The binder covered a highly charged surface on a type 12 methyltransferase from Desulfonatronovibrionaceae: a loop carrying arginines and aspartates, and a proline-containing helical patch beside it. The binder was an antibody Fv, numbered here sequentially along each chain. Every structure and every effect on binding described below came from computation, with nothing measured in the lab.

Target sequence: MQQHNASEPAGILKKHLHLFTASPLPGPVLDLACGSGRNGLFLAEQGLEVYFWDRDQSGLQKIHDLALEKKLKVHTKEVDLEAESESTLPPSFFGAVLVFRYLHRPLLPDIKNTLKPGGIIVYETFTSSQALLGRPTNPDFLLRDRELYSWFQDWEILHYFEGKTEAPQEYLAGLIARKPS

Starting design: VH: DVQLQESGPSLVKPSQTLSLTCSVTGDLIRLSSWSWIRKFPGNRLEYMGYVSKDGSTTYNPSLKSRISITRDTSKNQYYLDLNSVTTEDTATYYCANFDLFYWGQGTLVTVSA VL: DIVLTQSPATLSVTPGNSVSLSCRASQSVSYSLHWYQQKSHESPRLLIKYARVRDSGIPSRFRGRGRGTRFRLSINSVETEDFGMYFCQQGRSFPFTFGGGTKLEIK

This is the structural model for those sequences.
Amino acid sequence: MQQHNASEPAGILKKHLHLFTASPLPGPVLDLACGSGRNGLFLAEQGLEVYFWDRDQSGLQKIHDLALEKKLKVHTKEVDLEAESESTLPPSFFGAVLVFRYLHRPLLPDIKNTLKPGGIIVYETFTSSQALLGRPTNPDFLLRDRELYSWFQDWEILHYFEGKTEAPQEYLAGLIARKPS
Amino acid sequence: DVQLQESGPSLVKPSQTLSLTCSVTGDLIRLSSWSWIRKFPGNRLEYMGYVSKDGSTTYNPSLKSRISITRDTSKNQYYLDLNSVTTEDTATYYCANFDLFYWGQGTLVTVSA
Amino acid sequence: DIVLTQSPATLSVTPGNSVSLSCRASQSVSYSLHWYQQKSHESPRLLIKYARVRDSGIPSRFRGRGRGTRFRLSINSVETEDFGMYFCQQGRSFPFTFGGGTKLEIK
Repeated sequence: MQQHNASEPAGILKKHLHLFTASPLPGPVLDLACGSGRNGLFLAEQGLEVYFWDRDQSGLQKIHDLALEKKLKVHTKEVDLEAESESTLPPSFFGAVLVFRYLHRPLLPDIKNTLKPGGIIVYETFTSSQALLGRPTNPDFLLRDRELYSWFQDWEILHYFEGKTEAPQEYLAGLIARKPS
Repeated sequence: DVQLQESGPSLVKPSQTLSLTCSVTGDLIRLSSWSWIRKFPGNRLEYMGYVSKDGSTTYNPSLKSRISITRDTSKNQYYLDLNSVTTEDTATYYCANFDLFYWGQGTLVTVSA
Repeated sequence: DIVLTQSPATLSVTPGNSVSLSCRASQSVSYSLHWYQQKSHESPRLLIKYARVRDSGIPSRFRGRGRGTRFRLSINSVETEDFGMYFCQQGRSFPFTFGGGTKLEIK
């Protein structure tokens, strides 16, 4: 069986789509370290304006080409998010930020600051127990117990899950939170 | 608001067991890993070990034959036992959570005859 | 064990001036390097986590940088409340370890 639904948007995003469509966001969406852009493209197809940032220019070119073909409101930027000292994330610009399968702890303040008040974070990635399944095993890419929740505990928590999933079997933490005004 | 508070004797004689309690309020100890750290005179800090949320323990090899960390989740407390102490074990002892960066207030334990 | 070497051991500064404290690891700790301040008779106070992330409530005059084996803590315009001990701590590899400290004192 191929890696099922590699092109599908994340379940946490599909299940909570109403947070993006029921009322206007205070700014555009950022798909941060977007990879193939599966999550950001899902929102762009709903009519949202989406920025795609990643270091892999070939993936970004494919997103750009698809957006032109489908007339989606898309912006792409090649960026090394882990470059020392400097984030290029603009302060108070995005209405939502998506972070999937990506963890660079020094970037957390920039991620928080780039959201406008009332903006939404969707963050989902592997926890330390994932190493028991063989990939990833590098602790730099694995959340510690309740670490994700602790980053946003003073925000309005709209959704939180931490534990084992079933199809596929993974150990994840996933959070949706709204930035206070 | 999470608080960690160490308690136990301030004076222990050589060869005895040093026993400390950490009382945790504002969080449940069963949900995290919990640590003991000590600070010697002269400002050297040593990470002693921890108990994981599944109850397993991991100890600094420098202390392995002498240290035991246990917990009681019904009391929301965890404990340090350090056996066969010498004057070199005189230190300020801290309970802590290194995943969430909580520290206790610290308690000075003096080992002397 | 990963050895953390802090320098200088003592740093004398007049309030209002800026300082930089060094921490060097014997092998890479990636970004898992944390800075604490400790004043007499107090517990360690977390300043910077993960090399550059200020903890909640920490003034912006404290800045951390570095990755791998070389890290710095900068304090711009030192205030009288900043005097005390500063420790780095690595959280990458068990047993976790601390540097020997830098004492920041009034000149």

At the start, the heavy chain lay over the target's Arg144, Asp145 and Arg146, with salt bridges from heavy Asp27 to Arg146 and from heavy Lys53 to Asp145. The light chain covered target His104, Arg105, Pro106 and Pro109 and made polar contacts with target Asp140. Each trial mutated the running best, initially this design. Below, binder residues are marked heavy or light, and unmarked residues belong to the target.

## Trial 1: heavy 99

Heavy D99P was flagged as probably far looser than the running best. Heavy Asp99, in CDR-H3, had rested against Arg144, close to the like charge of Asp145. Proline removed that possible repulsion, but the variant could not be placed reliably on the target. Its ring restricts the backbone and leaves no amide hydrogen, so it may have distorted the loop.

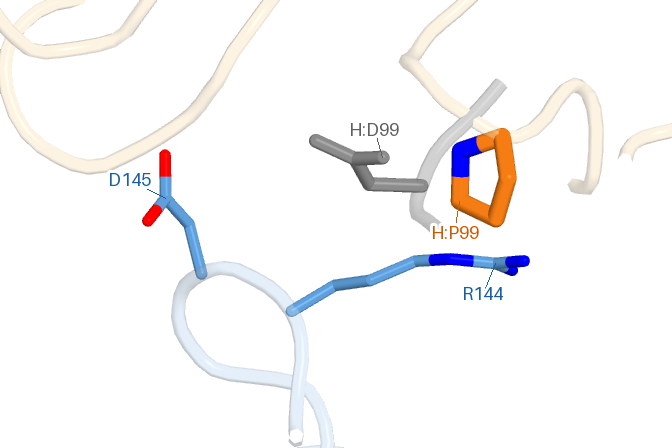
Heavy D99P beside Arg144 and Asp145, with the old side chain gray, the new one orange and target residues blue. In every panel, a dashed line is a polar contact in that particular model; a bond that most other predictions lack is treated as absent in the text.

## Trial 2: heavy 31

The predicted affinity of the heavy L31Q variant came out behind the running best. Heavy Leu31, in CDR-H1, had lain against Arg146 and hydrogen-bonded to it through the backbone. Glutamine kept the packing but lost the bond. Arginine has a long hydrocarbon stem, and leucine probably suited it better than a polar amide did.

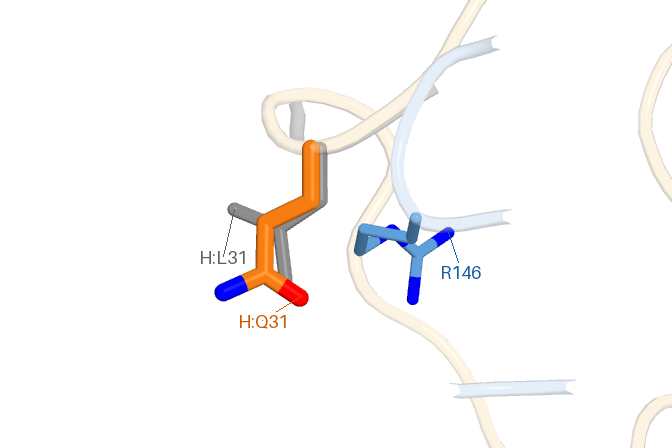
Heavy L31Q with target Arg146.

## Trial 3: light 31

The light Y31N variant was predicted to bind much less strongly than the running best. Light Tyr31, in CDR-L1, had spread across His104, Arg105, Pro106 and Asp140, and hydrogen-bonded to the Asp140 backbone. With asparagine, no dependable pose emerged. A short amide presumably could not bridge the helical patch and the loop as the aromatic side chain had.

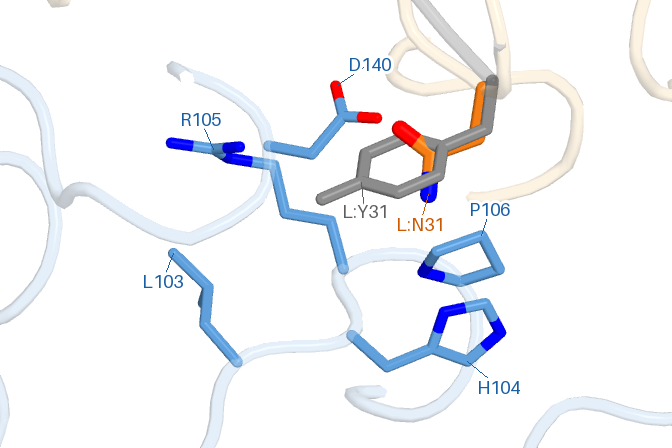
Light Y31N among target Leu103, His104, Arg105, Pro106 and Asp140.

## Trial 4: heavy 98, light 31 and 50

In the heavy F98M/light Y31W/light Y50R variant, the modelled bond with the target was far weaker than in the running best. Heavy Phe98 had made a backbone hydrogen bond to Arg144, while light Tyr50, in CDR-L2, had leaned on Arg105 and hydrogen-bonded to Arg144 and Glu147. The new pose was uncertain. Tryptophan lacks the hydroxyl of light Tyr31, and the new arginine may have been repelled by Arg105, but no mutation could be singled out.

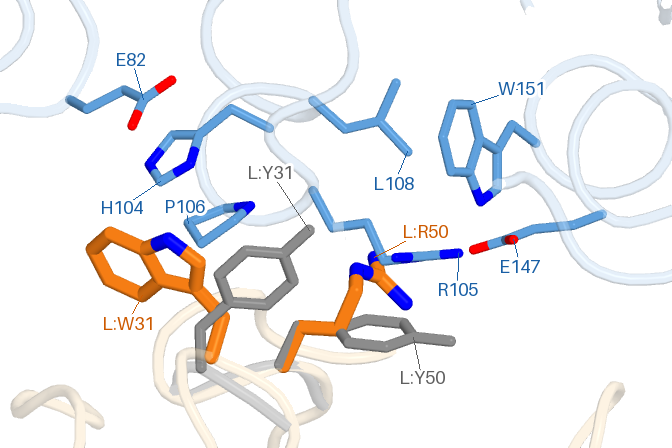
Light Y50R/Y31W overlaid on the earlier design's pose, with target residues including His104, Arg105, Pro106 and Glu147.

## Trial 5: light 96

Light F96Y was flagged as probably tighter than the running best. Light Phe96, in CDR-L3, had made no lasting contact with the target, whereas tyrosine just reached Arg144. The added hydroxyl plausibly gave the guanidinium group a polar neighbor while preserving the ring, though so faint a contact only partly explained the gain. This variant became the running best.

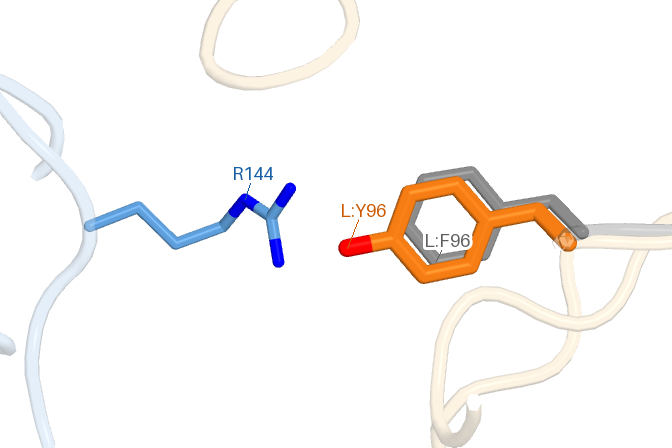
Light F96Y with target Arg144.

## Trial 6: heavy 32 and 99, light 32

Set against the running best, the computed affinity of heavy S32N/heavy D99N/light S32N came out far behind. Heavy Ser32 had grazed Arg146, light Ser32 had grazed Asp140, and heavy Asp99 had by now formed a salt bridge with Arg144. The variant had no trustworthy pose. Enlarging the serines could have crowded the interface, and neutralizing the aspartate removed its ion pair, but these effects could not be separated here.

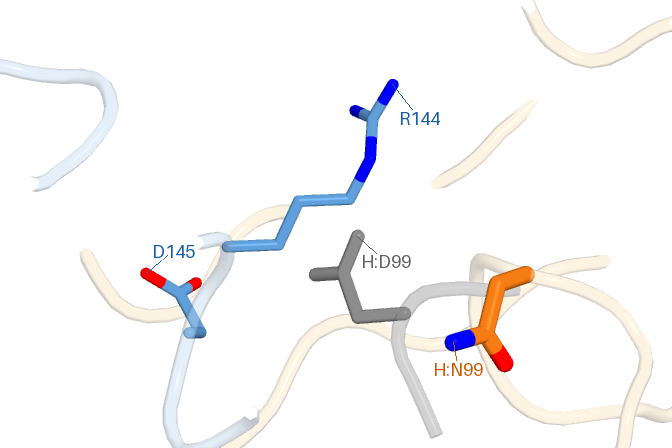
Heavy D99N with target Arg144 and Asp145.

## Trial 7: light 30, 50 and 92

The light S30R/Y50F/R92N variant was expected to bind much less strongly than the running best. Light Ser30 had hydrogen-bonded to Asp140, light Arg92 had formed a salt bridge with it, and light Tyr50 had rested on Arg105. No reliable placement was found for the variant. It altered both polar partners of Asp140 and removed a hydroxyl, and the new arginine apparently did not compensate.

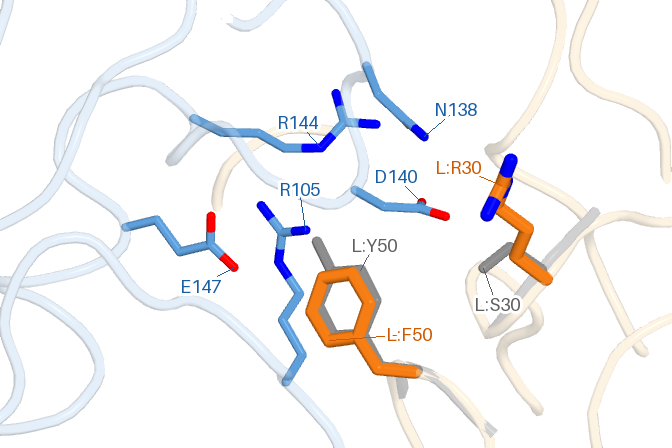
Light Y50F/S30R with target Arg105, Asn138, Asp140, Arg144 and Glu147.

## Trial 8: heavy 32

With heavy S32N alone, the predicted bond with the target was far weaker than in the running best. Heavy Ser32, in CDR-H1, had only skimmed Arg146. Asparagine skimmed both Asp145 and Arg146, and light Tyr50 gained a hydrogen bond to Glu147, so the contacts did not explain the drop. The site may need serine's small size. This mutation could have been enough to account for trial 6.

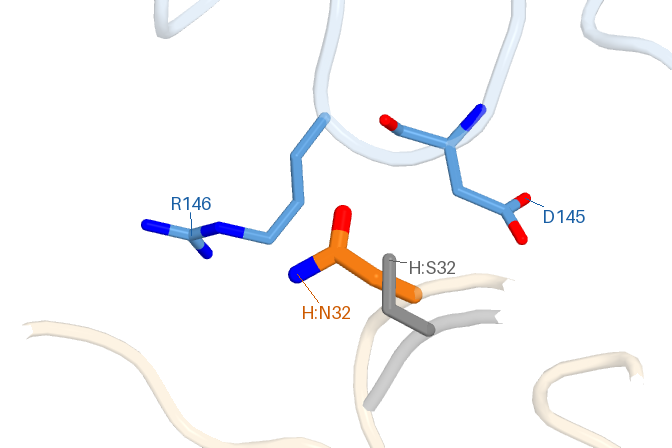
Heavy S32N with target Asp145 and Arg146.

## Trial 9: heavy 98, light 53 and 96

Heavy F98W/light V53P/light Y96F was flagged as probably far looser than the running best. Light Val53, in CDR-L2, had made a nonpolar contact with Pro106 and Pro109, while heavy Phe98 and light Tyr96 had brushed Arg144. The variant's position on the target was unresolved. It undid the favorable mutation of trial 5, and the bulkier tryptophan or the rigid proline may have added to the cost.

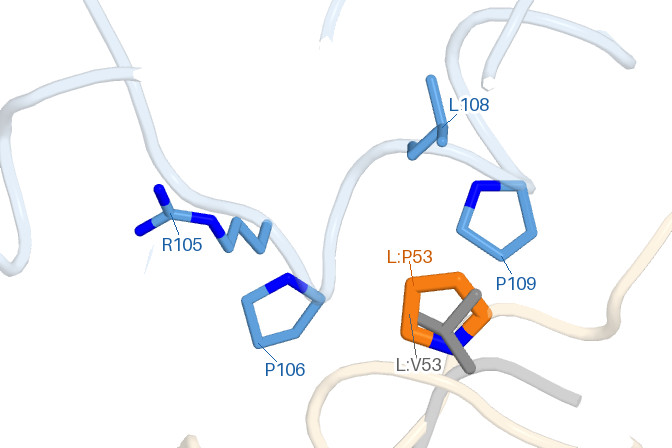
Light V53P with target Arg105, Pro106, Leu108 and Pro109.

## Trial 10: heavy 28, 58 and 99

The predicted affinity of heavy L28S/T58N/D99N came out ahead of the running best. Heavy positions 28 and 58 had no persistent target contact before or after. Heavy Asn99 still lay against Arg144, with a hydrogen bond replacing the salt bridge, and no longer put a negative charge near Asp145. Heavy Lys53 gained a salt bridge to Glu162, heavy Leu100 met Glu147, and heavy Tyr102 hydrogen-bonded to Gln153.

Relief of charge repulsion was a reasonable explanation, though D99N was never tested alone. All three mutations were carried forward.

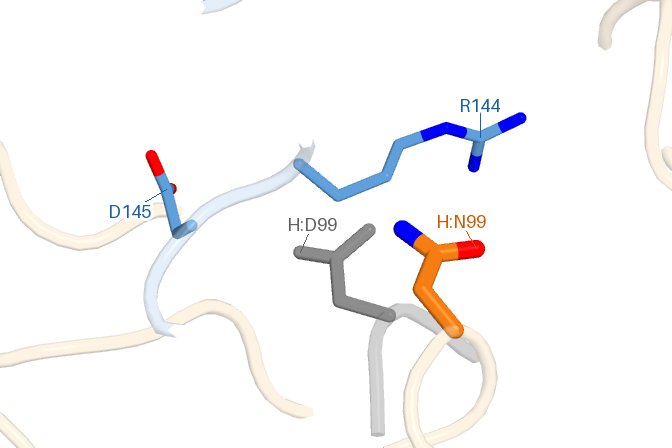
Heavy D99N beside target Arg144 and Asp145.

## Trial 11: heavy 32 and 100, light 53

The heavy S32P/heavy L100F/light V53L variant was computed to bind much less strongly than the running best. Heavy Ser32 had been hydrogen-bonding to the Asp145 backbone, heavy Leu100 had fitted against Arg146 and Glu147, and light Val53 had covered Pro106 and Pro109. No convincing pose remained. Proline could not supply serine's hydroxyl, and the larger hydrophobic side chains may have overfilled their sites.

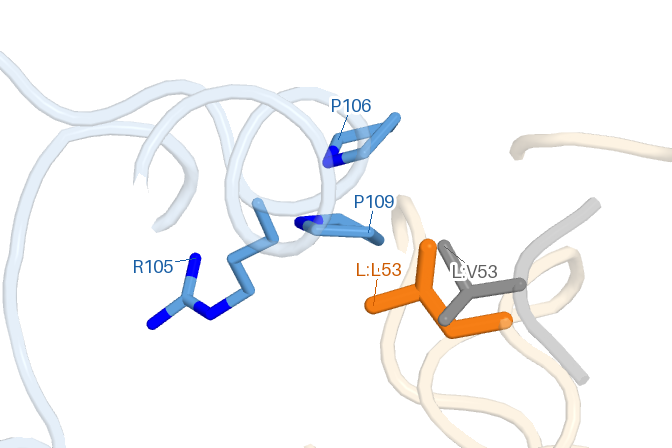
Light V53L with target Arg105, Pro106 and Pro109.

## Trial 12: heavy 53, 99 and 100

In the heavy K53N/N99D/L100T variant, the modelled bond with the target was far weaker than in the running best, and the pose was unreliable. Heavy Lys53, in CDR-H2, had paired with Asp145 and Glu162, heavy Asn99 had hydrogen-bonded to Arg144, and heavy Leu100 had rested on Arg146 and Glu147. Removing the lysine while restoring the aspartate probably made this face a poorer match for Asp145, and threonine offered less packing surface.

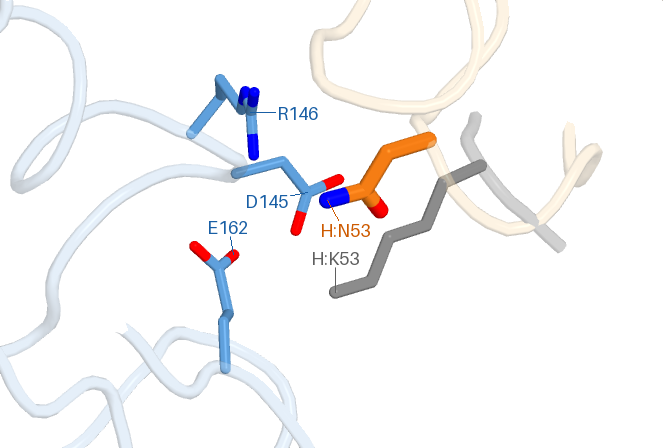
Heavy K53N overlaid on the earlier design's pose, with target Asp145, Arg146 and Glu162.

## Trial 13: heavy 28 and 98, light 51

Heavy S28P/heavy F98L/light A51G was flagged as probably tighter than the running best. None of these positions held a steady target contact in either design, and the links from heavy Lys53 to Glu162 and heavy Tyr102 to Gln153 disappeared. The contacts therefore left the gain unexplained. Proline stiffens a backbone and glycine frees it, so loop shape or internal packing may have changed. All three mutations were kept.

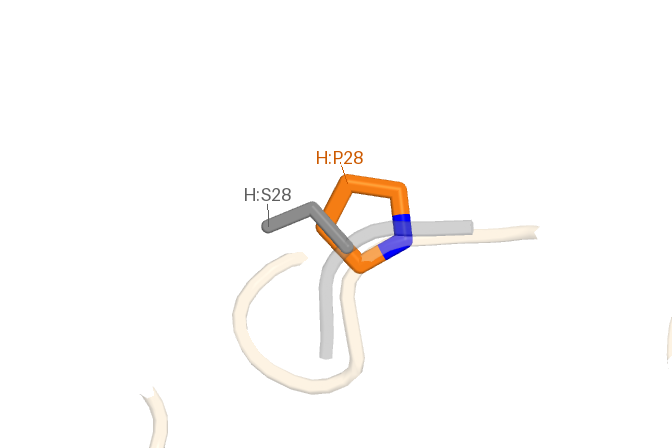
Heavy S28P, with no target residue near enough to be drawn.

## Trial 14: light 91

The computed affinity of light G91L fell far behind the running best. Light Gly91, in CDR-L3, had made only glancing contact with Arg144. The leucine variant gained a backbone hydrogen bond to it, but heavy Leu100 lost its contact with Glu147. The added bulk may have shifted the neighboring loops, at a cost the new bond did not repay.

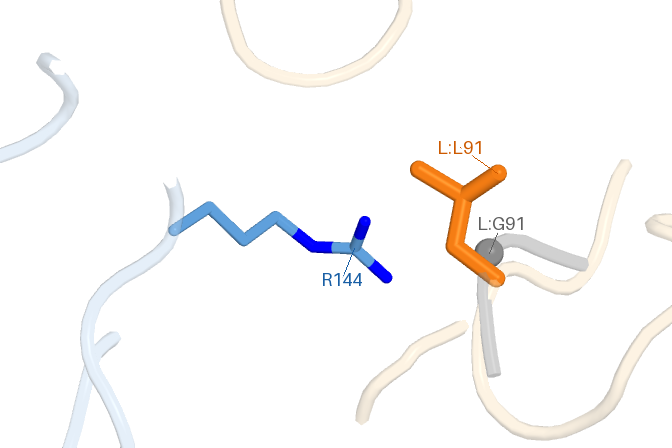
Light G91L with target Arg144.

## Trial 15: heavy 53, light 31 and 92

The heavy K53A/light Y31M/light R92H variant was predicted to bind much less strongly than the running best. Heavy Ala53 still touched Asp145, but with a backbone hydrogen bond instead of a salt bridge. Light Met31 kept only Pro106 from the tyrosine's broad footprint and lost its hydrogen bonds to Arg105 and Asp140. Light His92 hydrogen-bonded to Asp140, giving up the arginine's salt bridge and its packing on Pro139.

Heavy Ser33 gained a hydrogen bond to Asp145, while heavy Leu100 came away from Arg146 and Glu147. Together, the new hydrogen bonds seemed a poor exchange for the lost ion pairs and packing.

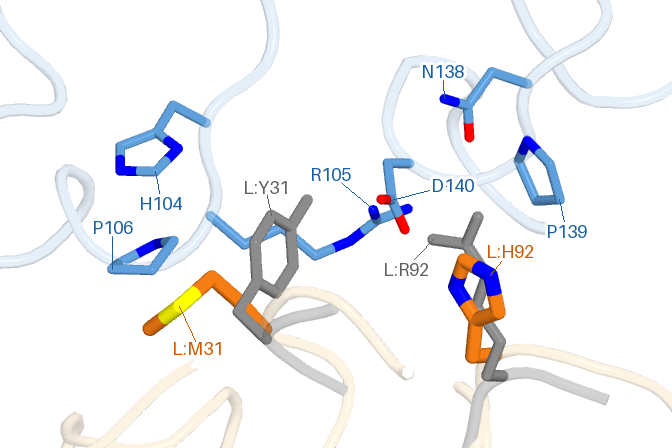
Light Y31M/R92H with target His104, Arg105, Pro106, Asn138, Pro139 and Asp140.

## Trial 16: heavy 31 and 99, light 50

In the heavy L31N/heavy N99S/light Y50R variant, the expected bond with the target was far weaker than in the running best. Heavy Leu31 had lain against Arg146, heavy Asn99 against Arg144, and light Tyr50 against Arg105 and Pro106, with a hydrogen bond to Glu147. The variant could not be placed with any certainty. It repeated the polar substitution at heavy 31 seen in trial 2 and the arginine of trial 4, while shortening heavy 99, so any of these could have contributed.

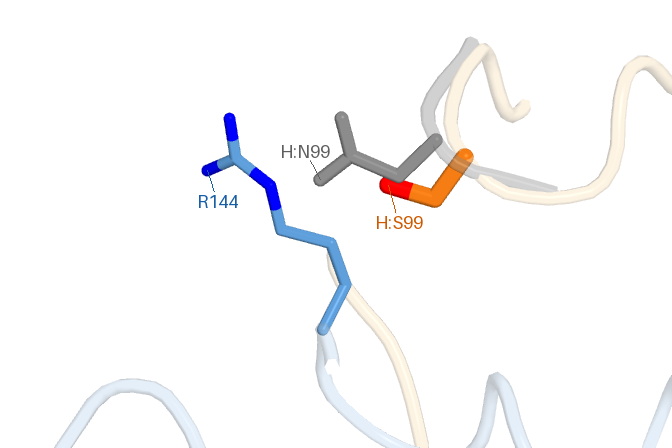
Heavy N99S overlaid on the earlier design's pose, with target Arg144.

## The overall best design

The best design came from trial 13 and differed from the start by heavy L28P/T58N/F98L/D99N and light A51G/F96Y. It was predicted to bind far more strongly than the start, with a confidently modelled interface in which light Tyr96 hydrogen-bonded to Arg144.

Final design: VH: DVQLQESGPSLVKPSQTLSLTCSVTGDPIRLSSWSWIRKFPGNRLEYMGYVSKDGSTNYNPSLKSRISITRDTSKNQYYLDLNSVTTEDTATYYCANLNLFYWGQGTLVTVSA VL: DIVLTQSPATLSVTPGNSVSLSCRASQSVSYSLHWYQQKSHESPRLLIKYGRVRDSGIPSRFRGRGRGTRFRLSINSVETEDFGMYFCQQGRSFPYTFGGGTKLEIK

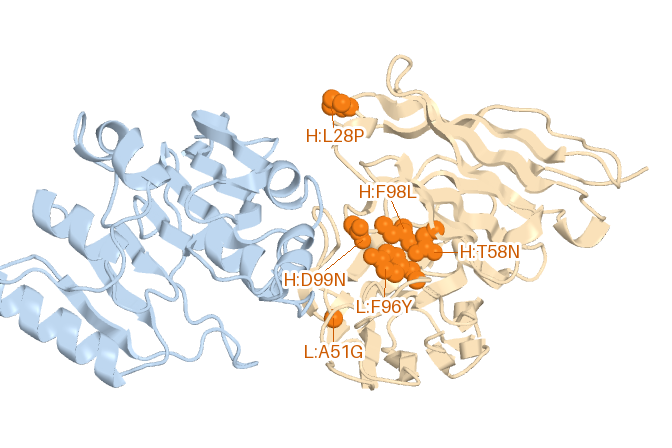
The whole final complex, with the target pale blue, the binder pale orange and side chains that differ from the start as orange spheres.

## What this target wants

The predictions favored tyrosine at light 31 to span His104 through Pro106 and Asp140, tyrosine at light 96 beside Arg144, and leucine at heavy 31 against Arg146. They also favored keeping heavy Ser32 and light Gly91 small. Each of these preferences was supported by a single mutation.

Evidence from combined mutations was less specific. It favored positive side chains facing the target's aspartates (heavy Lys53 at Asp145, light Arg92 at Asp140), a neutral amide at heavy 99, and serine at light 30. It also supported keeping light Tyr50, light Val53 and heavy Leu100 for packing. Heavy Asp27 paired with Arg146 in both the starting and final designs but was never varied.

The changes to avoid, by these predictions, were proline at heavy 99, added bulk at heavy 32 or light 91, a polar amide at heavy 31 or light 31, and combinations that stripped away the salt bridges to Asp140 and Asp145.